User: The target is the UBC core domain-containing protein from Anaeromyxobacter dehalogenans.

Target sequence: MTPTRRGPNVPLRQVARMRALWPSMKHRLGPPHHRTVVWEGYLQPTPESPRYFIRVTYGPYTLPKVFVLSPKLRTDAPHVYPKDRSLCLYWPEEWRWSDGESIADTIMGWAALWLYYYEVWTATGEWMGPESPHATGTPKSPAVAA

Starting minibinder sequence: MSYDRAFRWFERRVERLAERFGLGEELRRRLERVRSAGARPRDYASPLLPFVVALKRGDREAAREALRELFRR

Computed backbone of the complex, before any changes:
């Protein structure tokens, strides 16, 4: 018998799935009445890559956000939101976060893929991932195209 | 498995790039071999990155070496 739970974005559910799939990500909870969670830990898109230390933030009224804390991303990197420097992992016009989604099963994989595209871009000058729908083309993010 | 599907989109772009260097058929053959053996993109993304970099730099020998890594296992 499956227990009934409050909405799928309850921090404990997200924490459990993150621990299972991404054990290097350590979490901390925000103030009790805010129901927020922050993860910090490493992603390494290839064995030759730096170990990127990232922060993932989430709460009941906020979308998940991913920040790269080290090594510092180039200031001219594409697909970074300029206001807070969070990663642009999906296009809201093509995919929407919902309470039923799992950060561990969606956001984290997309962050790893974003870092892979970033490394291609630093070495070649070309972003080989999908382009923004606000550019002249209408590319889809890899996660949305799936 | 949305990572795997999204990575397959990237693979198609890499295949087009490799064709411009005469390596497209070799890349496709090696990718088919590892996929048939059960590999997923997360299993071969590592050697594919240096391959793409080598192609963009015009370093064909480094590109061929990176393709060799796809079959080490």
């Amino acid at each position: 018998m499956t227990p009934t739970r409050r909405g799928p974005n309850v921090p404990l559910r997200q924490v459990a799935r993150m621990r299972a799939l991404w054990p290097s990500m350590k979490h901390r909870l925000g103030p009790p009445h805010h129901r927020t969670v922050v993860w910090e830990g490493y992603l390494q898109p290839t064995p030759e890559s730096p170990r990127y230390f990232i922060r993932v933030t989430y709460g009941p009224y906020t979308l998940p956000k991913v920040f790269v804390l080290s090594p510092k991303l180039r200031t001219d990197a594409p697909h970074v939101y300029p206001k807070d420097r969070s990663l642009c992992l999906y296009w809201p016009e093509e995919w929407r976060w919902s309470d039923g989604e799992s950060i561990a099963d969606t956001i984290m994989g997309w962050a790893a893929l974003w870092l892979y595209y970033y490394e291609v871009w630093t070495a070649t000058g070309e972003w080989m991932g999908p382009e923004s729908p606000h550019a002249t083309g209408t590319p889809k993010s890899p996660a949305v195209a799936a | 498995m949305s990572y795997d599907r999204a990575f397959r989109w990237f693979e198609r772009r890499v295949e087009r790039l490799a064709e411009r260097f005469g390596l497209g058929e070799e890349l496709r053959r090696r990718l088919e071999r590892v996929r048939s053996a059960g590999a997923r993109p997360r299993d071969y993304a590592s050697p594919l990155l240096p391959f793409v970099v080598a192609l963009k730099r015009g370093d064909r020998e480094a590109a061929r070496e990176a393709l060799r890594e796809l079959f080490r296992r």

Model: All the structures and binding effects discussed here are computed predictions, and none is a measurement.

User: Should I expect R13H in the binder to leave binding intact, or change it?

Model: Change it, for the worse, the predictions say. In the binder's first helix, R13 forms a salt bridge with the target's E126 and lies against M128. The mutant cannot be placed reliably on the target, perhaps because histidine is shorter and mostly uncharged. The starting design remains the parent, the best so far, on which each new mutant is built.

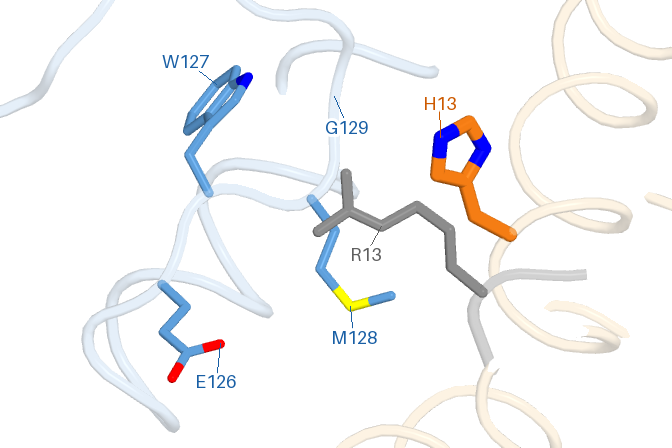
R13H near the target's E126 and M128, with the old side chain gray, the new one orange and target residues blue. Only one of the repeated predictions is pictured each time, with dashes for its possible hydrogen bonds; the description keeps to bonds found in a majority of the models.

User: If A6N went into the binder, would the modelled complex be more or less stable?

Model: Much more stable. A6, in helix 1, touches only the target's P142. Asparagine instead meets L113 and P130 and hydrogen-bonds to Y117 through both side chain and backbone. New contacts also form elsewhere, with the target's V120, Y116 and M128. The small amide probably anchors the helix at Y117. A6N joins the parent.

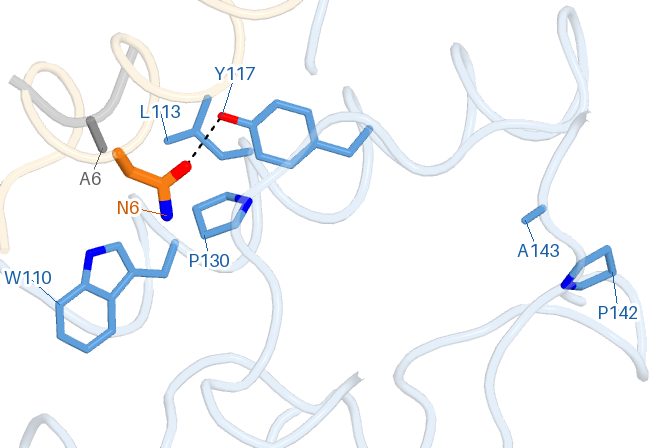
A6N with the target's L113, Y117, P130 and P142.

User: Label the S2M mutant as a predicted gain, loss or neutral for binding.

Model: Loss. S2, in the loop at the binder's N-terminus, just grazes the target's W110, while methionine rests against it. That added contact does not explain the decline. The parent keeps S2.

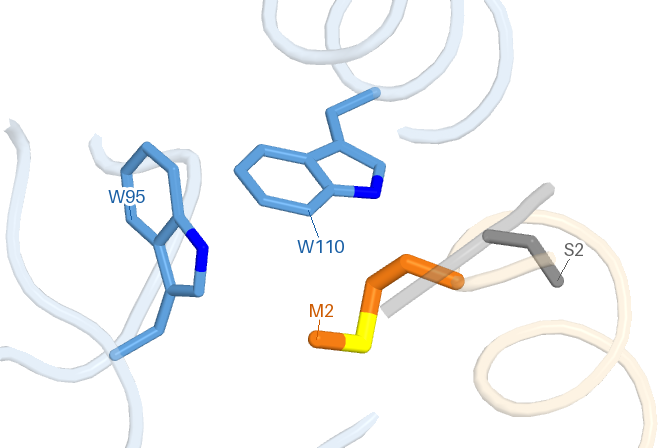
S2M with the target's W95 and W110.

User: Should I expect Y3V to change predicted binding?

Model: Yes, for the better. Tyrosine and valine both contact the target's G109 and L113 from the start of helix 1, so the contacts alone give no reason. A compact hydrophobic side chain may simply sit more easily against that target helix. Y3V is carried forward.

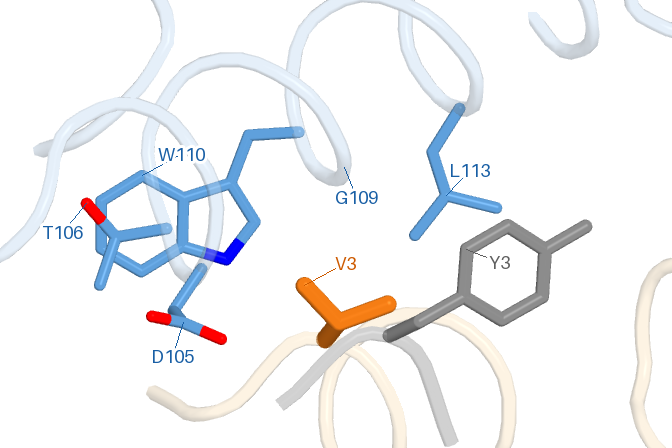
Y3V with the target's G109, W110 and L113.

User: With R13W+S46Y, would the computed complex be more or less stable?

Model: Much less stable. W13 lies along the target's M128, G129 and P130 and bonds to the G129 backbone, but gives up arginine's salt bridge to E126 and hydrogen bond to the W127 backbone. In binder helix 3, Y46 trades serine's hydrogen bond to the target's E48 for one to E119.

The binder shifts, its N-terminal end reaching the target's W22 and D105, and N6 loses its hold on Y117 and P130. The new contacts apparently cannot replace the old, though the two substitutions' effects cannot be separated. Neither is kept.

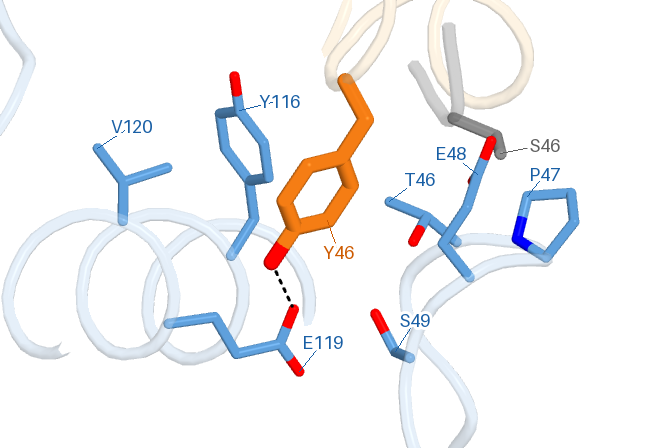
S46Y with the target's T46, E48, Y116 and E119.

User: Is F7M+L49H a predicted gain, loss or neutral?

Model: A large loss. In the parent, F7 in helix 1 sits against the target's L113 and Y116, and L49 in helix 3 against E119 and V120. The mutant has no dependable binding position. Losing the flat ring could be responsible, as could putting a polar histidine beside V120. Both are dropped.

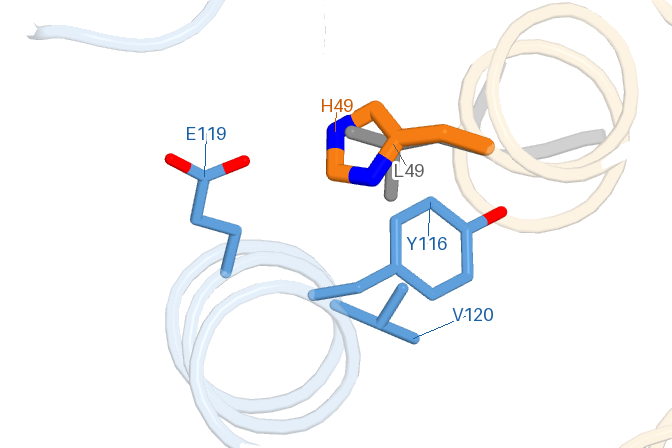
L49H with the target's Y116, E119 and V120.

User: Should I expect R64K to affect binding in the model?

Model: No, it should leave it intact. Position 64 is in binder helix 4, where neither residue makes lasting contact with the target, and the positive charge is preserved. The parent keeps R64.

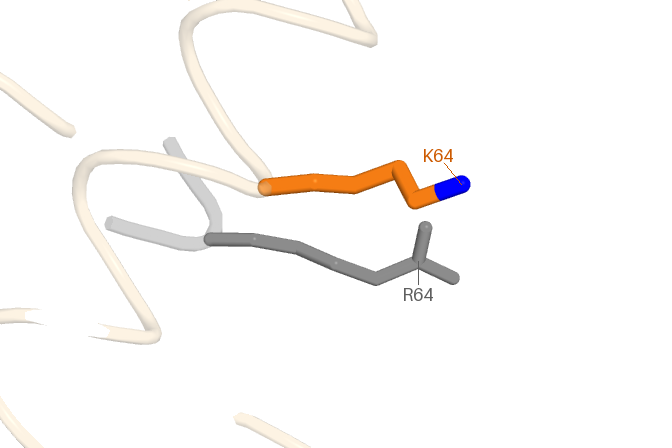
R64K, with no target residue close enough to be drawn.

User: If F7A went in, would the predicted complex be more or less stable?

Model: Far less stable. A methyl group replaces the ring that covers the target's L113 and Y116, and no convincing arrangement of the complex emerges. Alanine probably leaves a hydrophobic space unfilled. F7 stays.

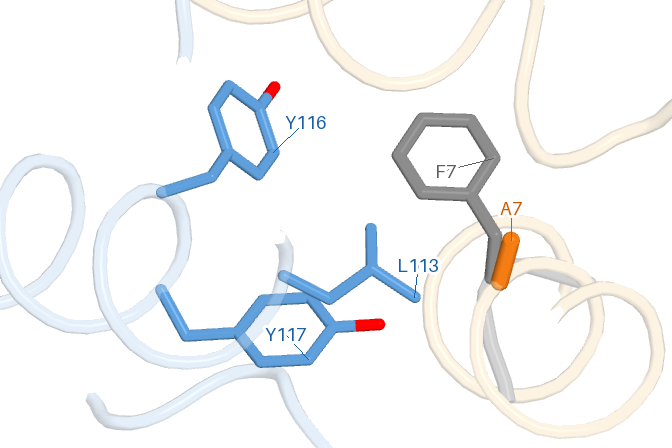
F7A with the target's L113, Y116 and Y117.

User: How would you label W9S for predicted binding?

Model: Neutral. W9, in helix 1, leans on the target's P130, and serine has no persistent target contact. Removing so large a side chain at so little cost suggests that this contact is peripheral. The parent is unchanged.

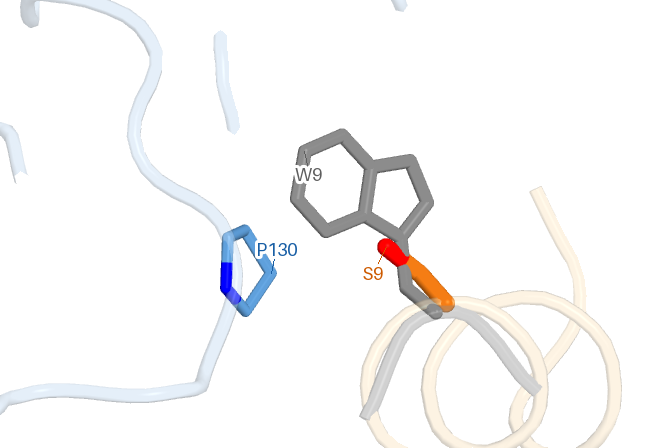
W9S with the target's P130.

User: Should I expect F7Y to leave binding intact, or change it?

Model: It is predicted to make binding much worse. Tyrosine only adds a hydroxyl to the ring that meets the target's L113 and Y116, yet the mutant's placement becomes uncertain. The hydroxyl may be crowded, or buried without a hydrogen-bond partner. An aromatic ring is evidently not enough, and F7 is retained.

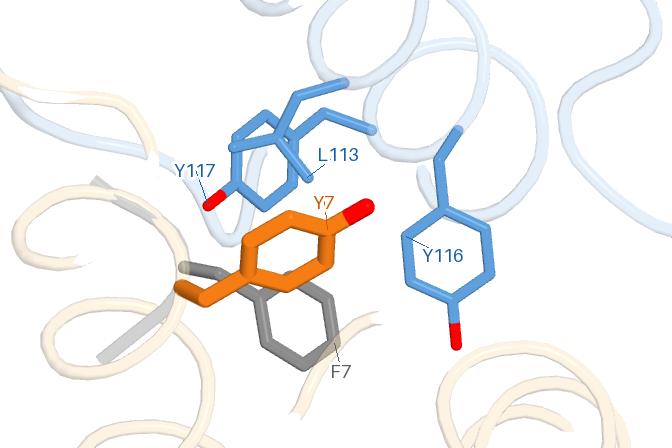
F7Y with the target's L113, Y116 and Y117.

User: Would N6R make the modelled complex more or less stable?

Model: Much less stable. Arginine keeps the contact with the target's L113 and the backbone hydrogen bond to Y117, and stretches to W110 and the backbone of L89. However, it loses asparagine's side-chain bond to Y117 and its contact with P130. That local fit seems to matter more than extra reach, so N6 stays.

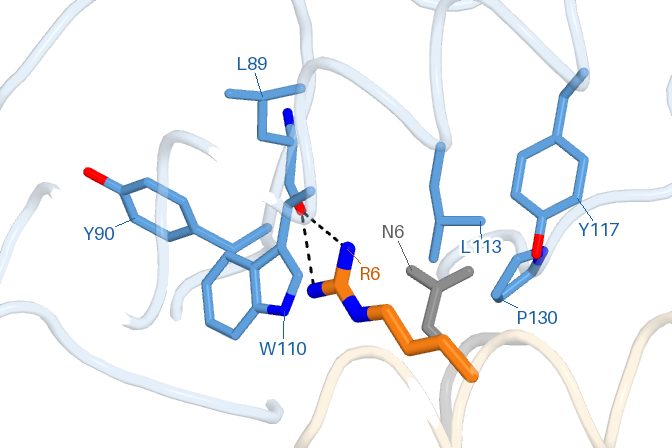
N6R with the target's L89, W110, L113, Y117 and P130.

User: Label F10T as a predicted gain, loss or neutral.

Model: Loss, and a large one. From helix 1, F10 nestles among the target's Y116, Y117, V120 and M128. With threonine, the binder has no well-defined place on the target. A small, partly polar side chain is probably a poor match for this aromatic, hydrophobic patch. F10T is discarded.

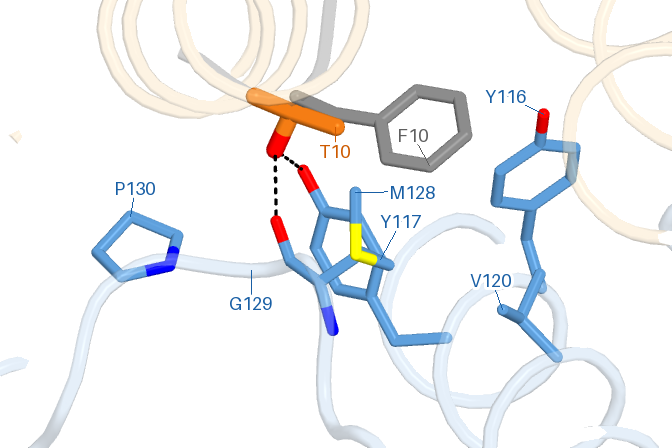
F10T with the target's Y116, Y117, V120 and M128.

User: And should I expect F10L to preserve binding, or change it?

Model: Change it, much for the worse, according to the predictions. Leucine is hydrophobic, but it too yields no trustworthy complex. Taken with threonine, this suggests that the patch around the target's Y116 and Y117 needs the size and flat shape of phenylalanine. The parent keeps F10.

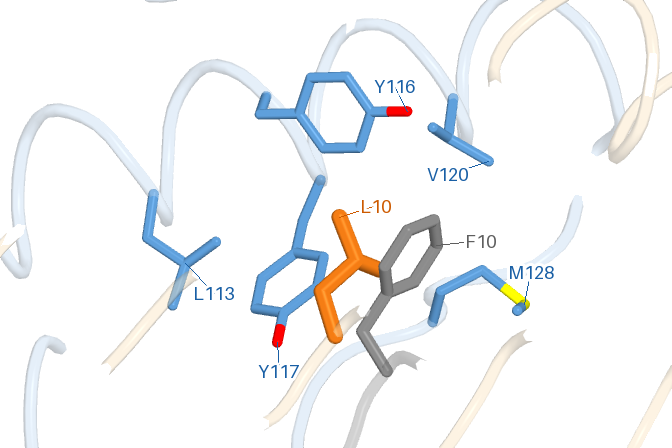
F10L with the target's Y116, Y117, V120 and M128.

User: If L48E went into the binder, what would happen to the computed stability of the complex?

Model: It would fall sharply. L48, in helix 3, only brushes the target's Y116, yet the glutamate mutant cannot be positioned with confidence. So light a contact hardly explains this. Leucine may support the binder's own fold, or a charge may be unwelcome so near the hydrophobic interface. L48 stays.

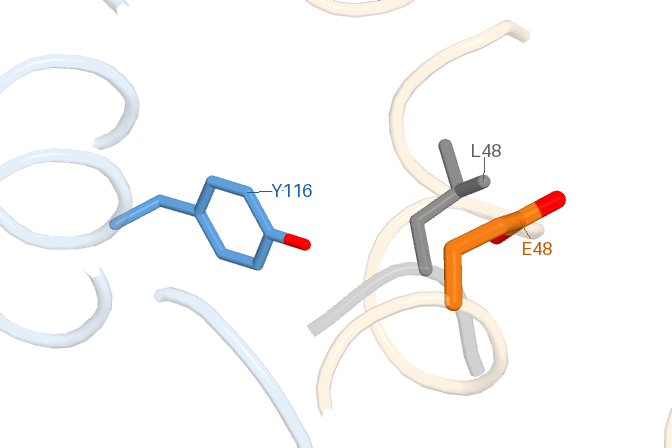
L48E with the target's Y116.

User: Is F7W+L49M predicted as a gain, a loss or neutral?

Model: A gain. W7 covers the target's L113 and Y116, as phenylalanine does. M49 keeps leucine's contacts with E119 and V120 and adds Y116, both touching it and hydrogen-bonding to it through the backbone. Elsewhere, the binder's K56 picks up the target's M128, while F10 lets go of V120.

A broader ring and a flexible hydrophobic chain may enclose Y116 more snugly, but neither substitution can be credited alone. Both enter the parent.

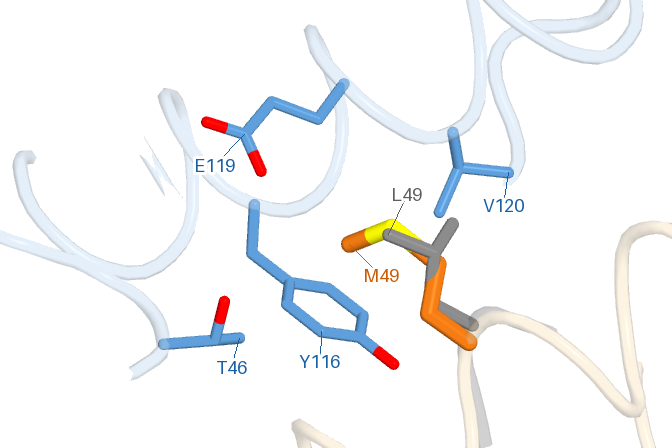
L49M with the target's T46, Y116, E119 and V120.

User: Should I expect N6T+S46R to alter predicted binding?

Model: Yes, much for the worse. The parent's N6 hydrogen-bonds to the target's Y117, and its S46 touches T46 and bonds to E48. Arginine might in principle pair with E48, but the mutant has no reliable binding position. This pair alone cannot show which substitution does the harm. Neither is adopted.

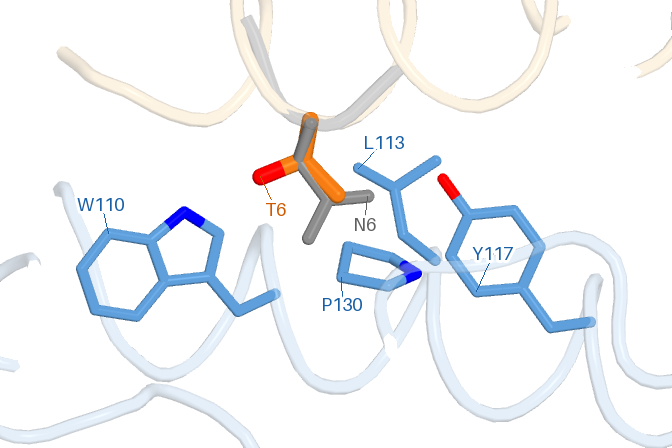
N6T, from the N6T+S46R mutant, with the target's L113, Y117 and P130.

User: With W9V, would the modelled complex be more or less stable?

Model: About equally stable. Valine keeps tryptophan's contact with the target's P130 but not G129. The binder's R13 swaps its links to E126 and W127 for hydrogen bonds to the M128 and G129 backbone, while N6 gains W110 and K56 loses M128. Position 9 again looks tolerant, and R13 seems able to grip this loop in more than one way. The parent keeps W9.

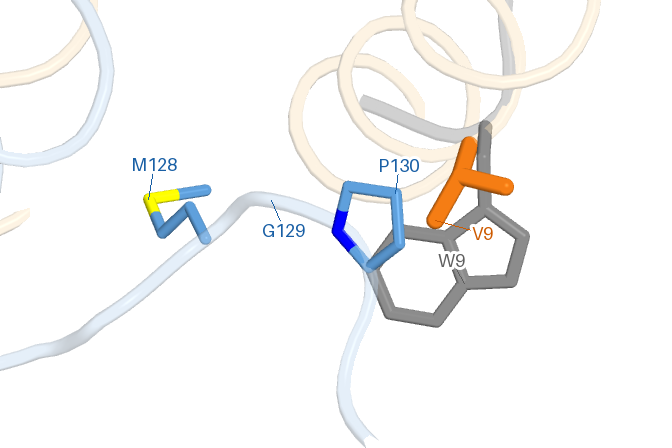
W9V with the target's M128, G129 and P130.

User: Label N6T on its own as a predicted gain, loss or neutral.

Model: A large loss. Threonine still touches the target's L113 and P130, rests against Y117 and keeps the backbone hydrogen bond, but asparagine's side-chain bond to Y117 is gone. Nearby, the binder's V3 gains L113 and M1 loses P130.

Alanine, arginine and threonine all lack that side-chain bond and all fare far worse, which points to its importance. N6T also suffices for a loss like that of N6T+S46R, leaving the effect of S46R unknown. N6 stays.

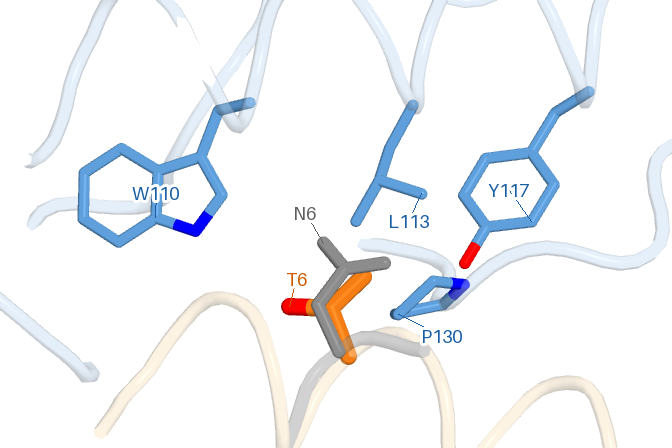
N6T with the target's L113, Y117 and P130.

User: Which design is best overall, and what does this target want from a binder?

Model: The best carries Y3V+A6N+F7W+L49M. It is predicted to bind far better than the starting design, with a confidently modelled interface.

Final sequence: MSVDRNWRWFERRVERLAERFGLGEELRRRLERVRSAGARPRDYASPLMPFVVALKRGDREAAREALRELFRR

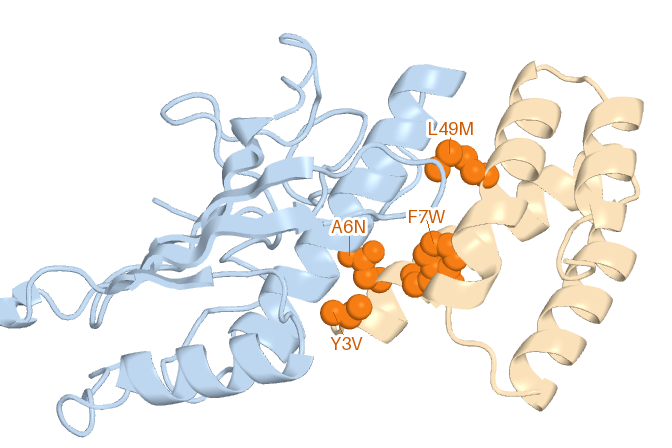
The final complex, with the target pale blue, the binder pale orange and the side chains that differ from the start as orange spheres.

The predictions favor a binder whose first and third helices meet the target helix bearing L113, Y116, Y117 and V120. Binder positions 6, 7 and 10 appear to carry the interface. They call for asparagine at 6 to hydrogen-bond with Y117, phenylalanine or tryptophan at 7 against L113 and Y116, and phenylalanine at 10 among Y116, Y117 and M128. Tryptophan at 7 is supported only together with methionine at 49.

Around that core, the models favor compact valine at 3, hydrophobic residues at 48 and 49, and arginine at 13 to reach the target loop from E126 to G129. The binder's S46 and K56 add polar links to the target's E48 and E126, though neither is tested alone. Positions 9 and 64 tolerate the substitutions tried.

The predictions argue against alanine, arginine or threonine at 6, alanine or tyrosine at 7, threonine or leucine at 10, histidine at 13, glutamate at 48 and methionine at 2. Extra contacts are no guarantee of better predicted binding, especially when they come at the cost of the side-chain hydrogen bond to the target's Y117.